The target was a ferredoxin from Streptomyces, and the binder was a 64-residue minibinder built from helices.

Target sequence: MTNGTVAAPTPAAPAALPGLTAAVREVLRLPTRDTVTDSQARGADCVWCGRGALNAETAVDLGEQHDETGTGWFPRACLKCAADRAHKGLFAHTPACEQCVDEAVLCPVGRALYRLVREGRRA

Starting binder sequence: GAKELIEKLVSRVEKYKGKSPDDIDYSLMAAIAILSAHNFTDPELKKLAEETIEALKEILKKIQ

Predicted starting complex, target first:
Amino acid sequence: MTNGTVAAPTPAAPAALPGLTAAVREVLRLPTRDTVTDSQARGADCVWCGRGALNAETAVDLGEQHDETGTGWFPRACLKCAADRAHKGLFAHTPACEQCVDEAVLCPVGRALYRLVREGRRA
Amino acid sequence: GAKELIEKLVSRVEKYKGKSPDDIDYSLMAAIAILSAHNFTDPELKKLAEETIEALKEILKKIQ
């Protein structure tokens, strides 16, 4: 009786959060894999400040990244760090973007950065 | 020119007044970012831009 072990189905992931595009992630300036801990790389701790016990409802999924060898890692951030990085990114991106100078509300990158800023401000 | 940039950014903020709160908030932040990064060579326009930035920041404080 040879029965290959079939991995248990992974529980269904929560409905995909609106993903950050590659352009948005580039503006946020993610750290490289070799500068973060294993806990940051697996998404347990904030990739920027190292805060553990990220809030599952508010933590920002930065999407799967790959290191130089092609190995995947899964950074997440707390809302505060994501908002701080997005604020800096908005001020760097907006003056350099023709769409933002012409009509900022039509720029997908600028809008995504702005929404991260807004979410971090908490009412 | 530079004067038209200042006027465009101010009028864009006014355009969104009374509409989506996110759009006016975002437009204020974008205008401040653009004016802050622009290199104004005319001293009178530079002063106007600095005053405009401060006025926009005050509006932003009131709506945040």
């Amino acid at each position: 009786m040879t029965n290959g072990t079939v991995a248990a189905p992974t529980p269904a992931a929560p409905a995909a959060l609106p993903g950050l595009t590659a352009a948005v992630r580039e503006v946020l300036r993610l750290p490289t894999r070799d500068t973060v801990t294993d806990s940051q790389a697996r998404g347990a701790d904030c990739v920027w400040c190292g805060r553990g016990a990220l809030n599952a409802e508010t933590a920002v999924d930065l999407g799967e990244q790959h290191d130089e060898t092609g190995t995947g890692w899964f950074p997440r951030a707390c809302l505060k760090c994501a908002a701080d990085r997005a604020h800096k990114g908005l001020f760097a991106h907006t003056p350099a973007c023709e769409q933002c100078v012409d009509e900022a509300v039509l720029c997908p990158v600028g809008r995504a950065l702005y929404r991260l800023v807004r979410e971090g401000r908490r009412a | 020119g530079a004067k038209e940039l200042i006027e465009k950014l101010v009028s864009r903020v006014e355009k969104y007044k009374g509409k989506s709160p996110d759009d006016i908030d975002y437009s204020l932040m974008a205008a401040i970012a653009i004016l802050s990064a622009h290199n104004f060579t005319d001293p009178e326009l530079k002063k106007l831009a600095e005053e405009t930035i401060e006025a926009l920041k005050e509006i932003l404080k009131k709506i945040q």

The chosen site posed a mixed chemical problem. Target residues L90, F91, T94, P95, V105 and V117 offered a largely nonpolar surface, which rewards side chains that exclude water. Around it lay charges of both signs: D102 and E103 on one side, and R111, R118 and R121 on the other. Y114 could both pack and hydrogen-bond. A binder therefore had to bury nonpolar surface while matching charge at the edges. The starting design did this mainly with its second helix, while K8 and R12 on the first helix faced the acidic patch.

The structures and effects described here are all computed, not measured: they are likely, but unverified, predictions from a structural model. Each mutant was compared with the parent sequence, meaning the best design up to that point.

## Positions 16 and 26

The first mutant combined Y to K at position 16, in a loop, with Y to M at position 26, on helix 2. Together the edits were predicted to improve binding, and both were carried forward. Y16 had hydrogen-bonded to target E103 and lain against E103 and V105; K16 formed a salt bridge with E103 and kept V105. Y26 had covered L90, A104, V105, G110, R111 and Y114, with hydrogen bonds to the backbone of A104 and R111. M26 kept only V105, G110, R111 and Y114. The new charge pairing at E103 may have helped, but the two effects could not be separated.

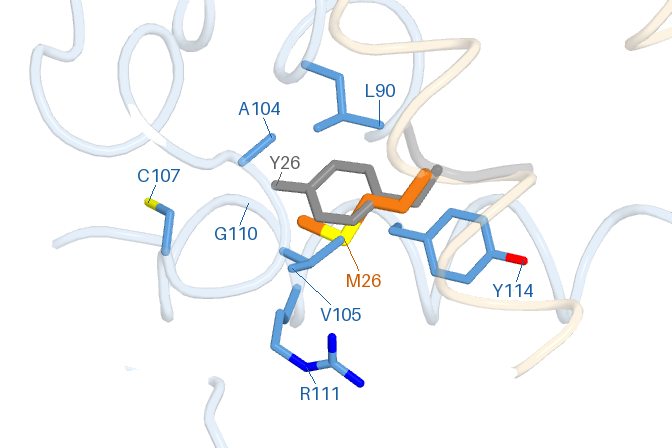
Y to M at position 26, near target residues L90, V105, R111 and Y114; the old side chain is gray, the new one orange and the target's residues blue. Each close-up shows one of several predicted models, with close polar atoms joined by dashes; a bond that most other predictions lack is treated as absent in the text.

## Position 32

The next edit was I to N at position 32, on helix 2. Modelled in complex with the target, this mutant was seemingly a weaker binder, and the parent sequence stood. Both I32 and N32 lay against target F91, so the contact survived while its character changed. A polar side chain was probably a poorer partner for that aromatic ring than a nonpolar one.

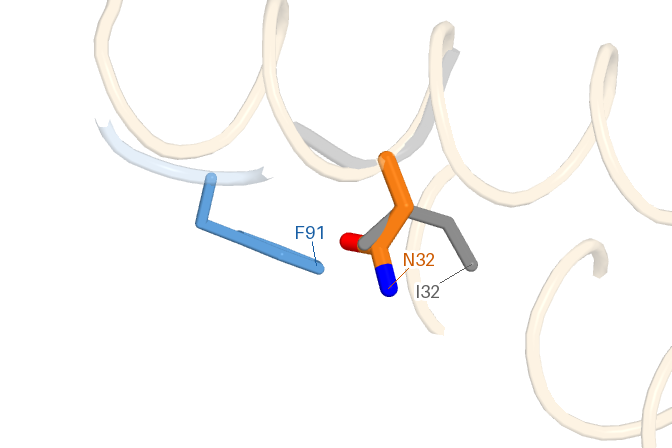
I to N at position 32, beside target residue F91.

## Positions 25 and 26

This mutant paired D to E at position 25 with M to F at position 26, neighbors on helix 2. The pair was predicted to render the binder more potent at binding the target than the parent sequence, and it was carried forward. E25 kept all of D25's contacts: a hydrogen bond to Y114, packing against it, and a salt bridge with R121. F26 held M26's contacts and added L90 and A104. The broader nonpolar contact of F26 plausibly contributed, although K16 lost its contacts with E103 and V105, and the share due to E25 remained unknown.

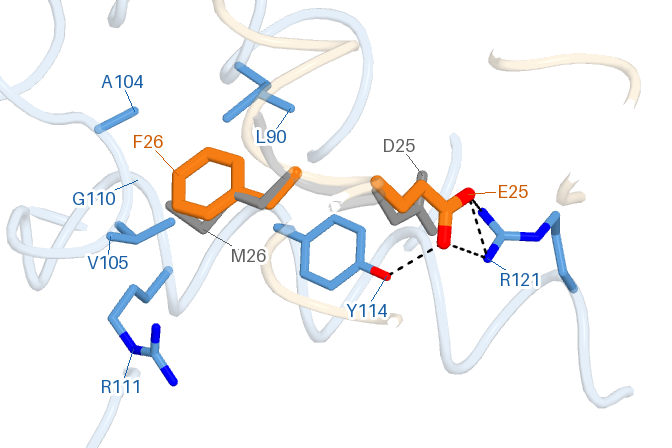
M to F at position 26 and D to E at position 25, with target residues L90, A104, V105, Y114 and R121.

## Position 8

Consider K to N at position 8, on helix 1, which was predicted to leave binding about as it was; the parent sequence was kept. K8 had hydrogen-bonded to the backbone of target V101 and paired with D102 in a salt bridge. N8 made no lasting contact. The modelled contacts of K8 therefore seemed to add little, for reasons the contacts themselves did not show.

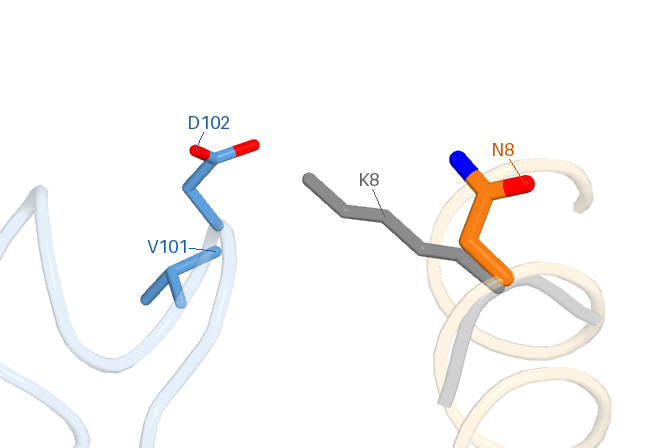
K to N at position 8, near target residues V101 and D102.

## Position 27

S to F at position 27, on helix 2, was predicted to impair binding, and the edit was dropped. S27 had only grazed target V105, whereas F27 pressed against both A104 and V105. Yet binder residues D23 and F26 lost their contacts with V105, and R12 lost its salt bridge with E103. The bulky ring probably displaced useful neighbors, so its own added contact came at a price.

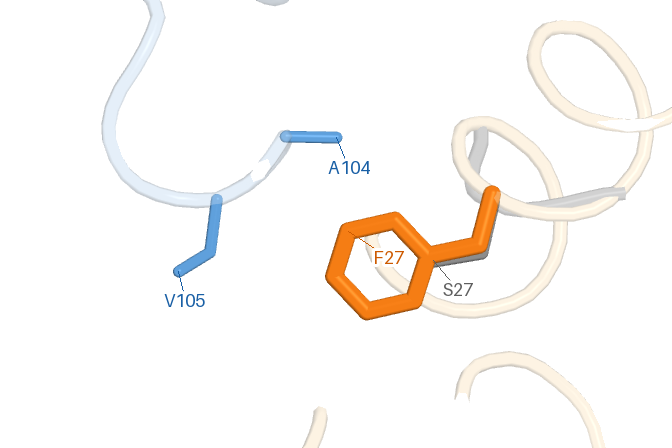
S to F at position 27, with target residues A104 and V105.

## Position 12

The edit here was R to K at position 12, on helix 1. Modelled in complex with the target, the mutant was seemingly no different as a binder, and the parent sequence stayed in place. Both side chains hydrogen-bonded to the backbone of target D102 and formed a salt bridge with E103; only R12 also packed against D102. Retaining the positive charge was probably what mattered most.

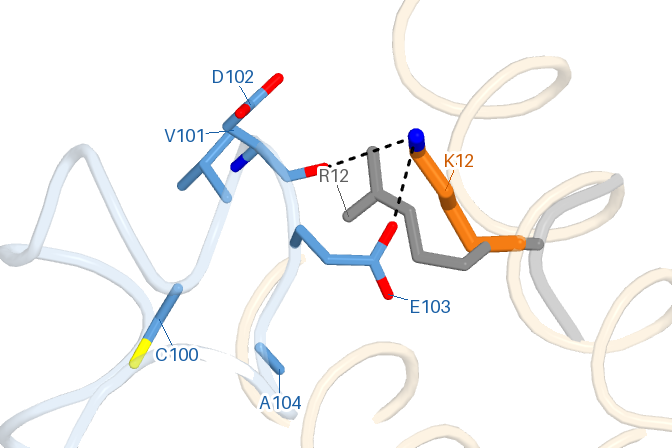
R to K at position 12, among target residues V101, D102 and E103.

## Position 33

This mutant carried A to W at position 33, on helix 2. The edit was predicted to render the binder far less potent at binding the target than the parent sequence, which was retained. A33 had touched target F91 and P95. W33 reached H87, L90, F91 and T94 but gave up P95, while M29 lost L90 and R12 lost its salt bridge with E103. The large side chain was probably too bulky for this position, despite its many contacts.

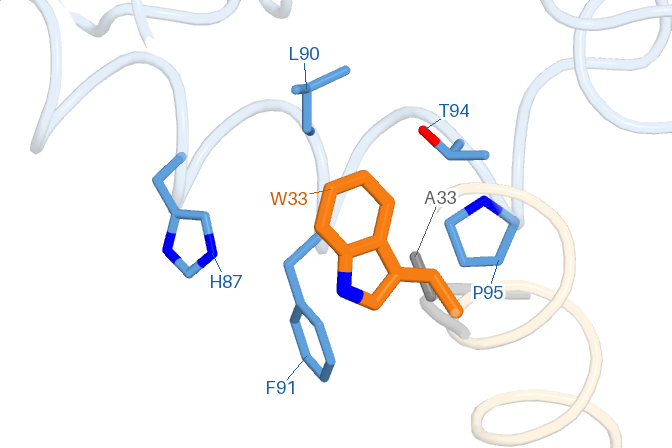
A to W at position 33, near target residues H87, L90, F91, T94 and P95.

## Positions 22 and 26

Consider D to P at position 22 together with F to Y at position 26, both on helix 2, a pair predicted to worsen binding. The parent sequence was unchanged. P22 lost the salt bridge that D22 had made with target R118, though its backbone still hydrogen-bonded to Y114. Y26 kept every packing contact of F26 and added side-chain hydrogen bonds to the backbone of A104, G110 and R111. The lost charge pairing may explain the result, but the edits were not tested apart.

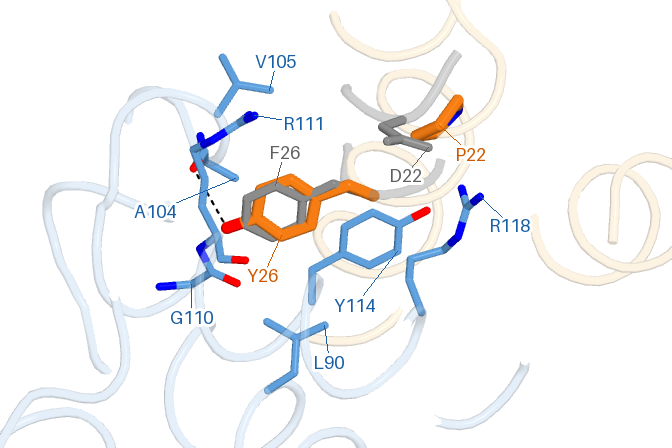
F to Y at position 26 and D to P at position 22, with target residues A104, R111, Y114 and R118.

## Position 25

E to K at position 25, on helix 2, was predicted to impair binding and was not kept. E25 had formed a salt bridge with target R121 and a hydrogen bond to Y114. K25 retained only its packing against Y114. The likely cause was charge: a positive side chain cannot pair with an arginine and should be repelled by it.

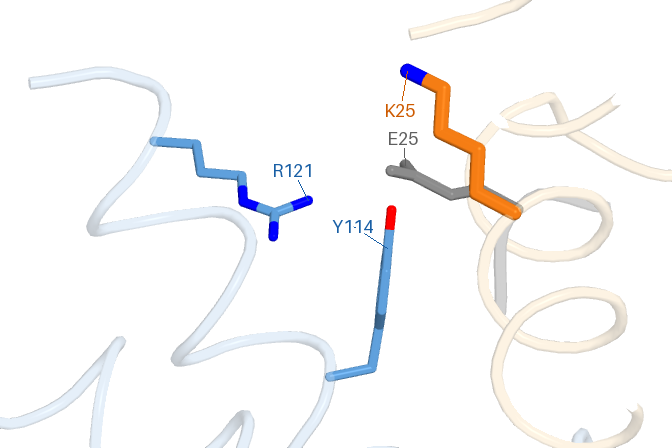
E to K at position 25, near target residues Y114 and R121.

## Positions 23 and 33

Here D to G at position 23 was combined with A to M at position 33, both on helix 2. Modelled in complex with the target, the mutant was seemingly a weaker binder, and the parent sequence stood. G23 lost the salt bridge between D23 and target R111 and merely grazed V105. M33 exchanged A33's contact with P95 for one with L90, keeping F91. Losing the acidic group may have been costly, but this mutant alone could not show which edit was responsible.

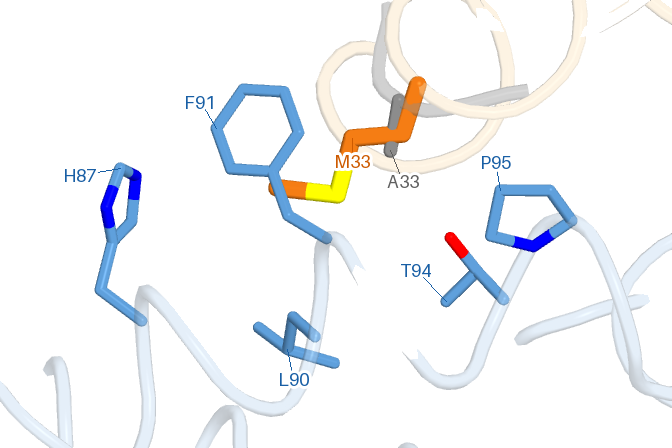
A to M at position 33, with target residues L90, F91 and P95.

## Position 34

The edit was I to N at position 34, on helix 2. It was predicted to render the binder far less potent at binding the target than the parent sequence, which was kept. I34 had packed against target T94 and V101; N34 made only glancing contact with T94, P95, C100 and V101. Putting a polar side chain where a nonpolar one had packed probably carried a heavy cost.

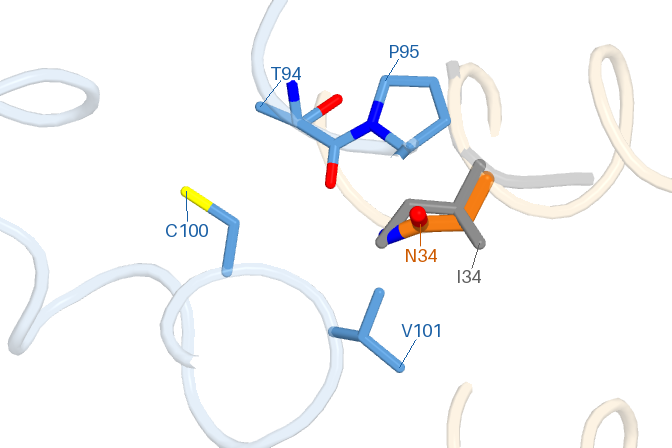
I to N at position 34, near target residues T94, P95, C100 and V101.

## Positions 32 and 64

Consider I to T at position 32, on helix 2, with Q to A at position 64, in the terminal loop; the pair was predicted to worsen binding and was dropped. T32 still touched target F91, as I32 had. Q64 had only brushed R121, and A64 made no steady contact. The smaller, more polar T32 may have been the greater liability, though the pair did not isolate it.

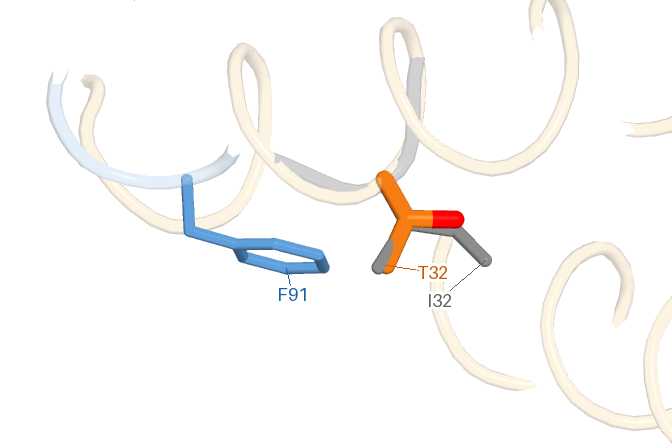
I to T at position 32, beside target residue F91.

## Positions 9 and 30

L to V at position 9, on helix 1, and A to I at position 30, on helix 2, were together predicted to impair binding severely, and the parent sequence remained. L9 had only grazed target V101, and V9 lost even that. I30 packed against L90, T94 and A104, whereas A30 had at most brushed the last two. Meanwhile F26 lost L90 and D23 lost V105. Crowding by the larger I30 is a possible reason, but the edits were not separated.

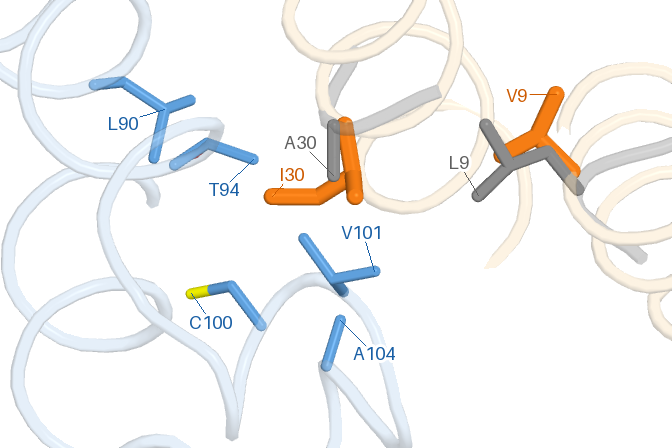
A to I at position 30 and L to V at position 9, with target residues L90, T94, V101 and A104.

## Position 33 again

This mutant carried A to M at position 33 as its only edit. Modelled in complex with the target, it was seemingly a stronger binder, and it became the parent sequence. M33 packed against target L90 and F91, whereas A33 had touched F91 and P95. M29 lost L90 and I32 lost F91, so the predicted gain was not simply one of added contacts; a longer nonpolar side chain probably suited this surface. Since the earlier pairing with G23 had fared worse, the comparison pointed to the loss of D23 as the harmful part.

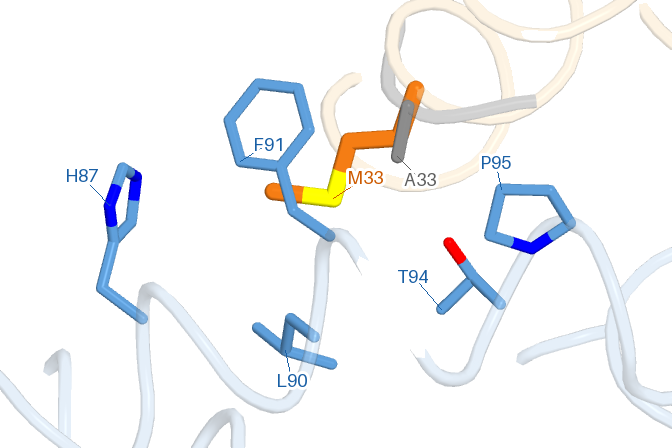
A to M at position 33, near target residues L90, F91, T94 and P95.

## Position 15

The edit was K to E at position 15, in the loop after helix 1. It was predicted to render the binder about as potent at binding the target as the parent sequence, which was kept. K15 had no steady contact in this parent, while E15 placed a negative charge near target E103. Some repulsion would be expected, but it was apparently too weak to matter.

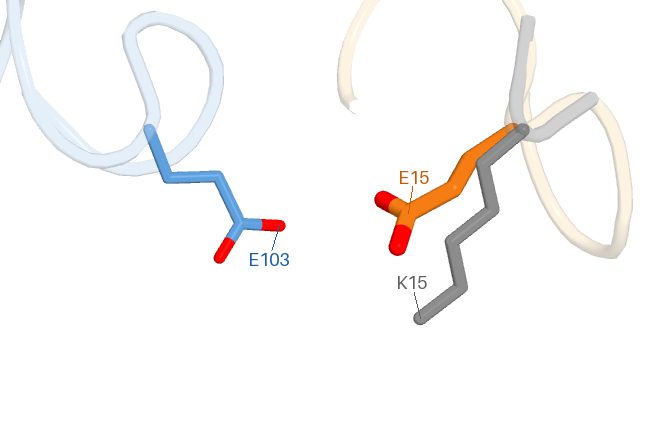
K to E at position 15, near target residue E103.

## Positions 25 and 64

Consider E to M at position 25 with Q to Y at position 64, a pair predicted to worsen binding greatly; the parent sequence stood. M25 only grazed target Y114 and lost the salt bridge with R121. D22 also lost its contacts with Y114, while Y64, like Q64, merely brushed R121. The missing negative charge at position 25 was a likely contributor, though not an isolated one.

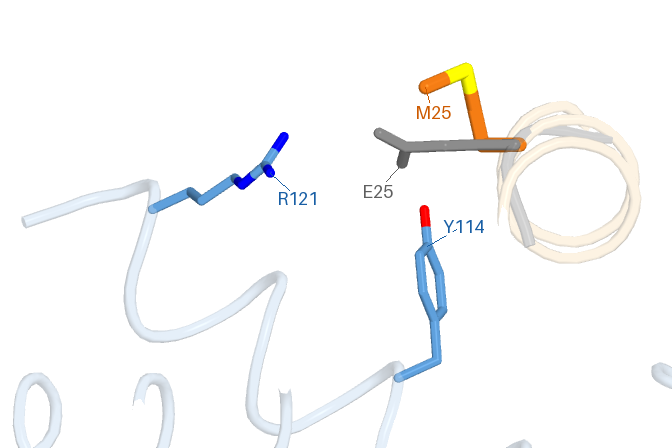
E to M at position 25, with target residues Y114 and R121.

## Positions 25 and 37

E to G at position 25 and A to S at position 37, both on helix 2, were together predicted to impair binding severely, and neither was kept. G25 lost E25's salt bridge with target R121 and its hydrogen bond to Y114, and D22 lost its own hydrogen bond to Y114. S37 still packed against P95. Removing the acidic side chain may have done most of the damage, but the pair left that uncertain.

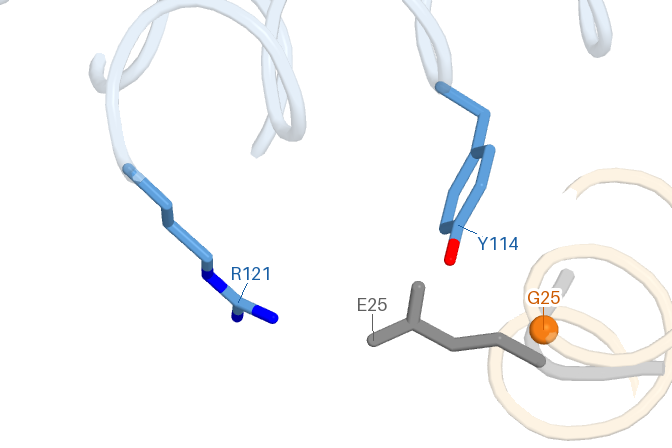
E to G at position 25, near target residues Y114 and R121.

## Position 50

The edit was E to S at position 50, on helix 3. Modelled in complex with the target, the mutant was seemingly no different as a binder, and the parent sequence was retained. Neither side chain made steady contact with the target, which probably accounts for the result.

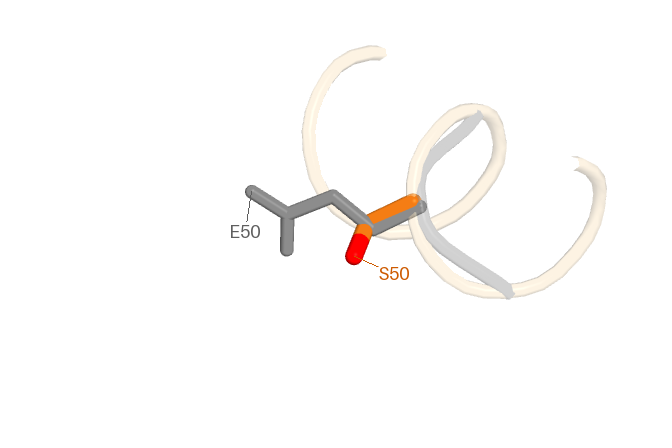
E to S at position 50, with no target residue close enough to be drawn.

## Positions 30 and 33

This mutant joined A to L at position 30 with M to H at position 33, both on helix 2. The pair was predicted to render the binder far less potent at binding the target than the parent sequence, which remained in place. M33 had packed against target L90 and F91, and A30 had grazed T94 and A104. The model gave no dependable placement for the mutant, so its contacts could not explain the outcome.

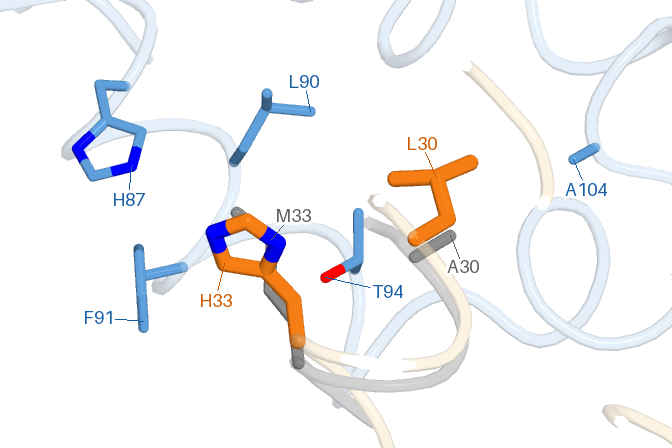
M to H at position 33 and A to L at position 30, with target residues H87, L90, F91, T94 and A104.

## The final sequence

The best design was the starting sequence with K16, E25, F26 and M33. It was predicted to bind far better than the start.

Final binder sequence: GAKELIEKLVSRVEKKKGKSPDDIEFSLMAAIMILSAHNFTDPELKKLAEETIEALKEILKKIQ

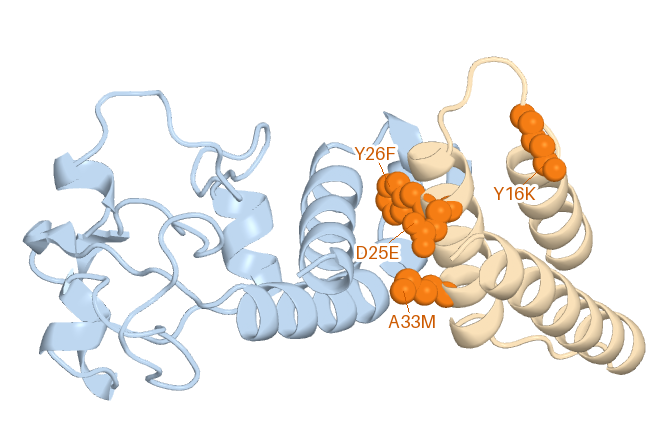
The whole final complex, with the target in pale blue, the binder in pale orange and the side chains that differ from the start as orange spheres.

## What this target wants from a binder

The predictions favored a second helix with a nonpolar face and acidic edges. At position 26, a broad nonpolar side chain suited the surface from L90 to Y114: F26 was in the best design, though each change there had come with another edit. Position 33 favored the medium-sized, nonpolar M over A, while W was predicted to be far worse. Positions 32 and 34 favored I; N was unfavorable at both, and most severely at 34.

Charge mattered beside the target's arginines. Position 25 favored an acid facing R121: K was predicted to be worse, and the pairs containing M or G there were far worse. D23, facing R111, also appeared worth keeping. D22 probably was too, although its replacement was tested only alongside another edit. Toward D102 and E103, either R or K served at position 12.

The predictions advised against bulk at position 27 and, less certainly, at position 30, where both larger residues came in pairs. Positions 8, 15 and 50 tolerated the single changes tried, which makes them the freer places to vary. The broader lesson was that added contacts did not guarantee a better predicted binder: W33 and F27 both gained contacts of their own, yet disturbed those of their neighbors.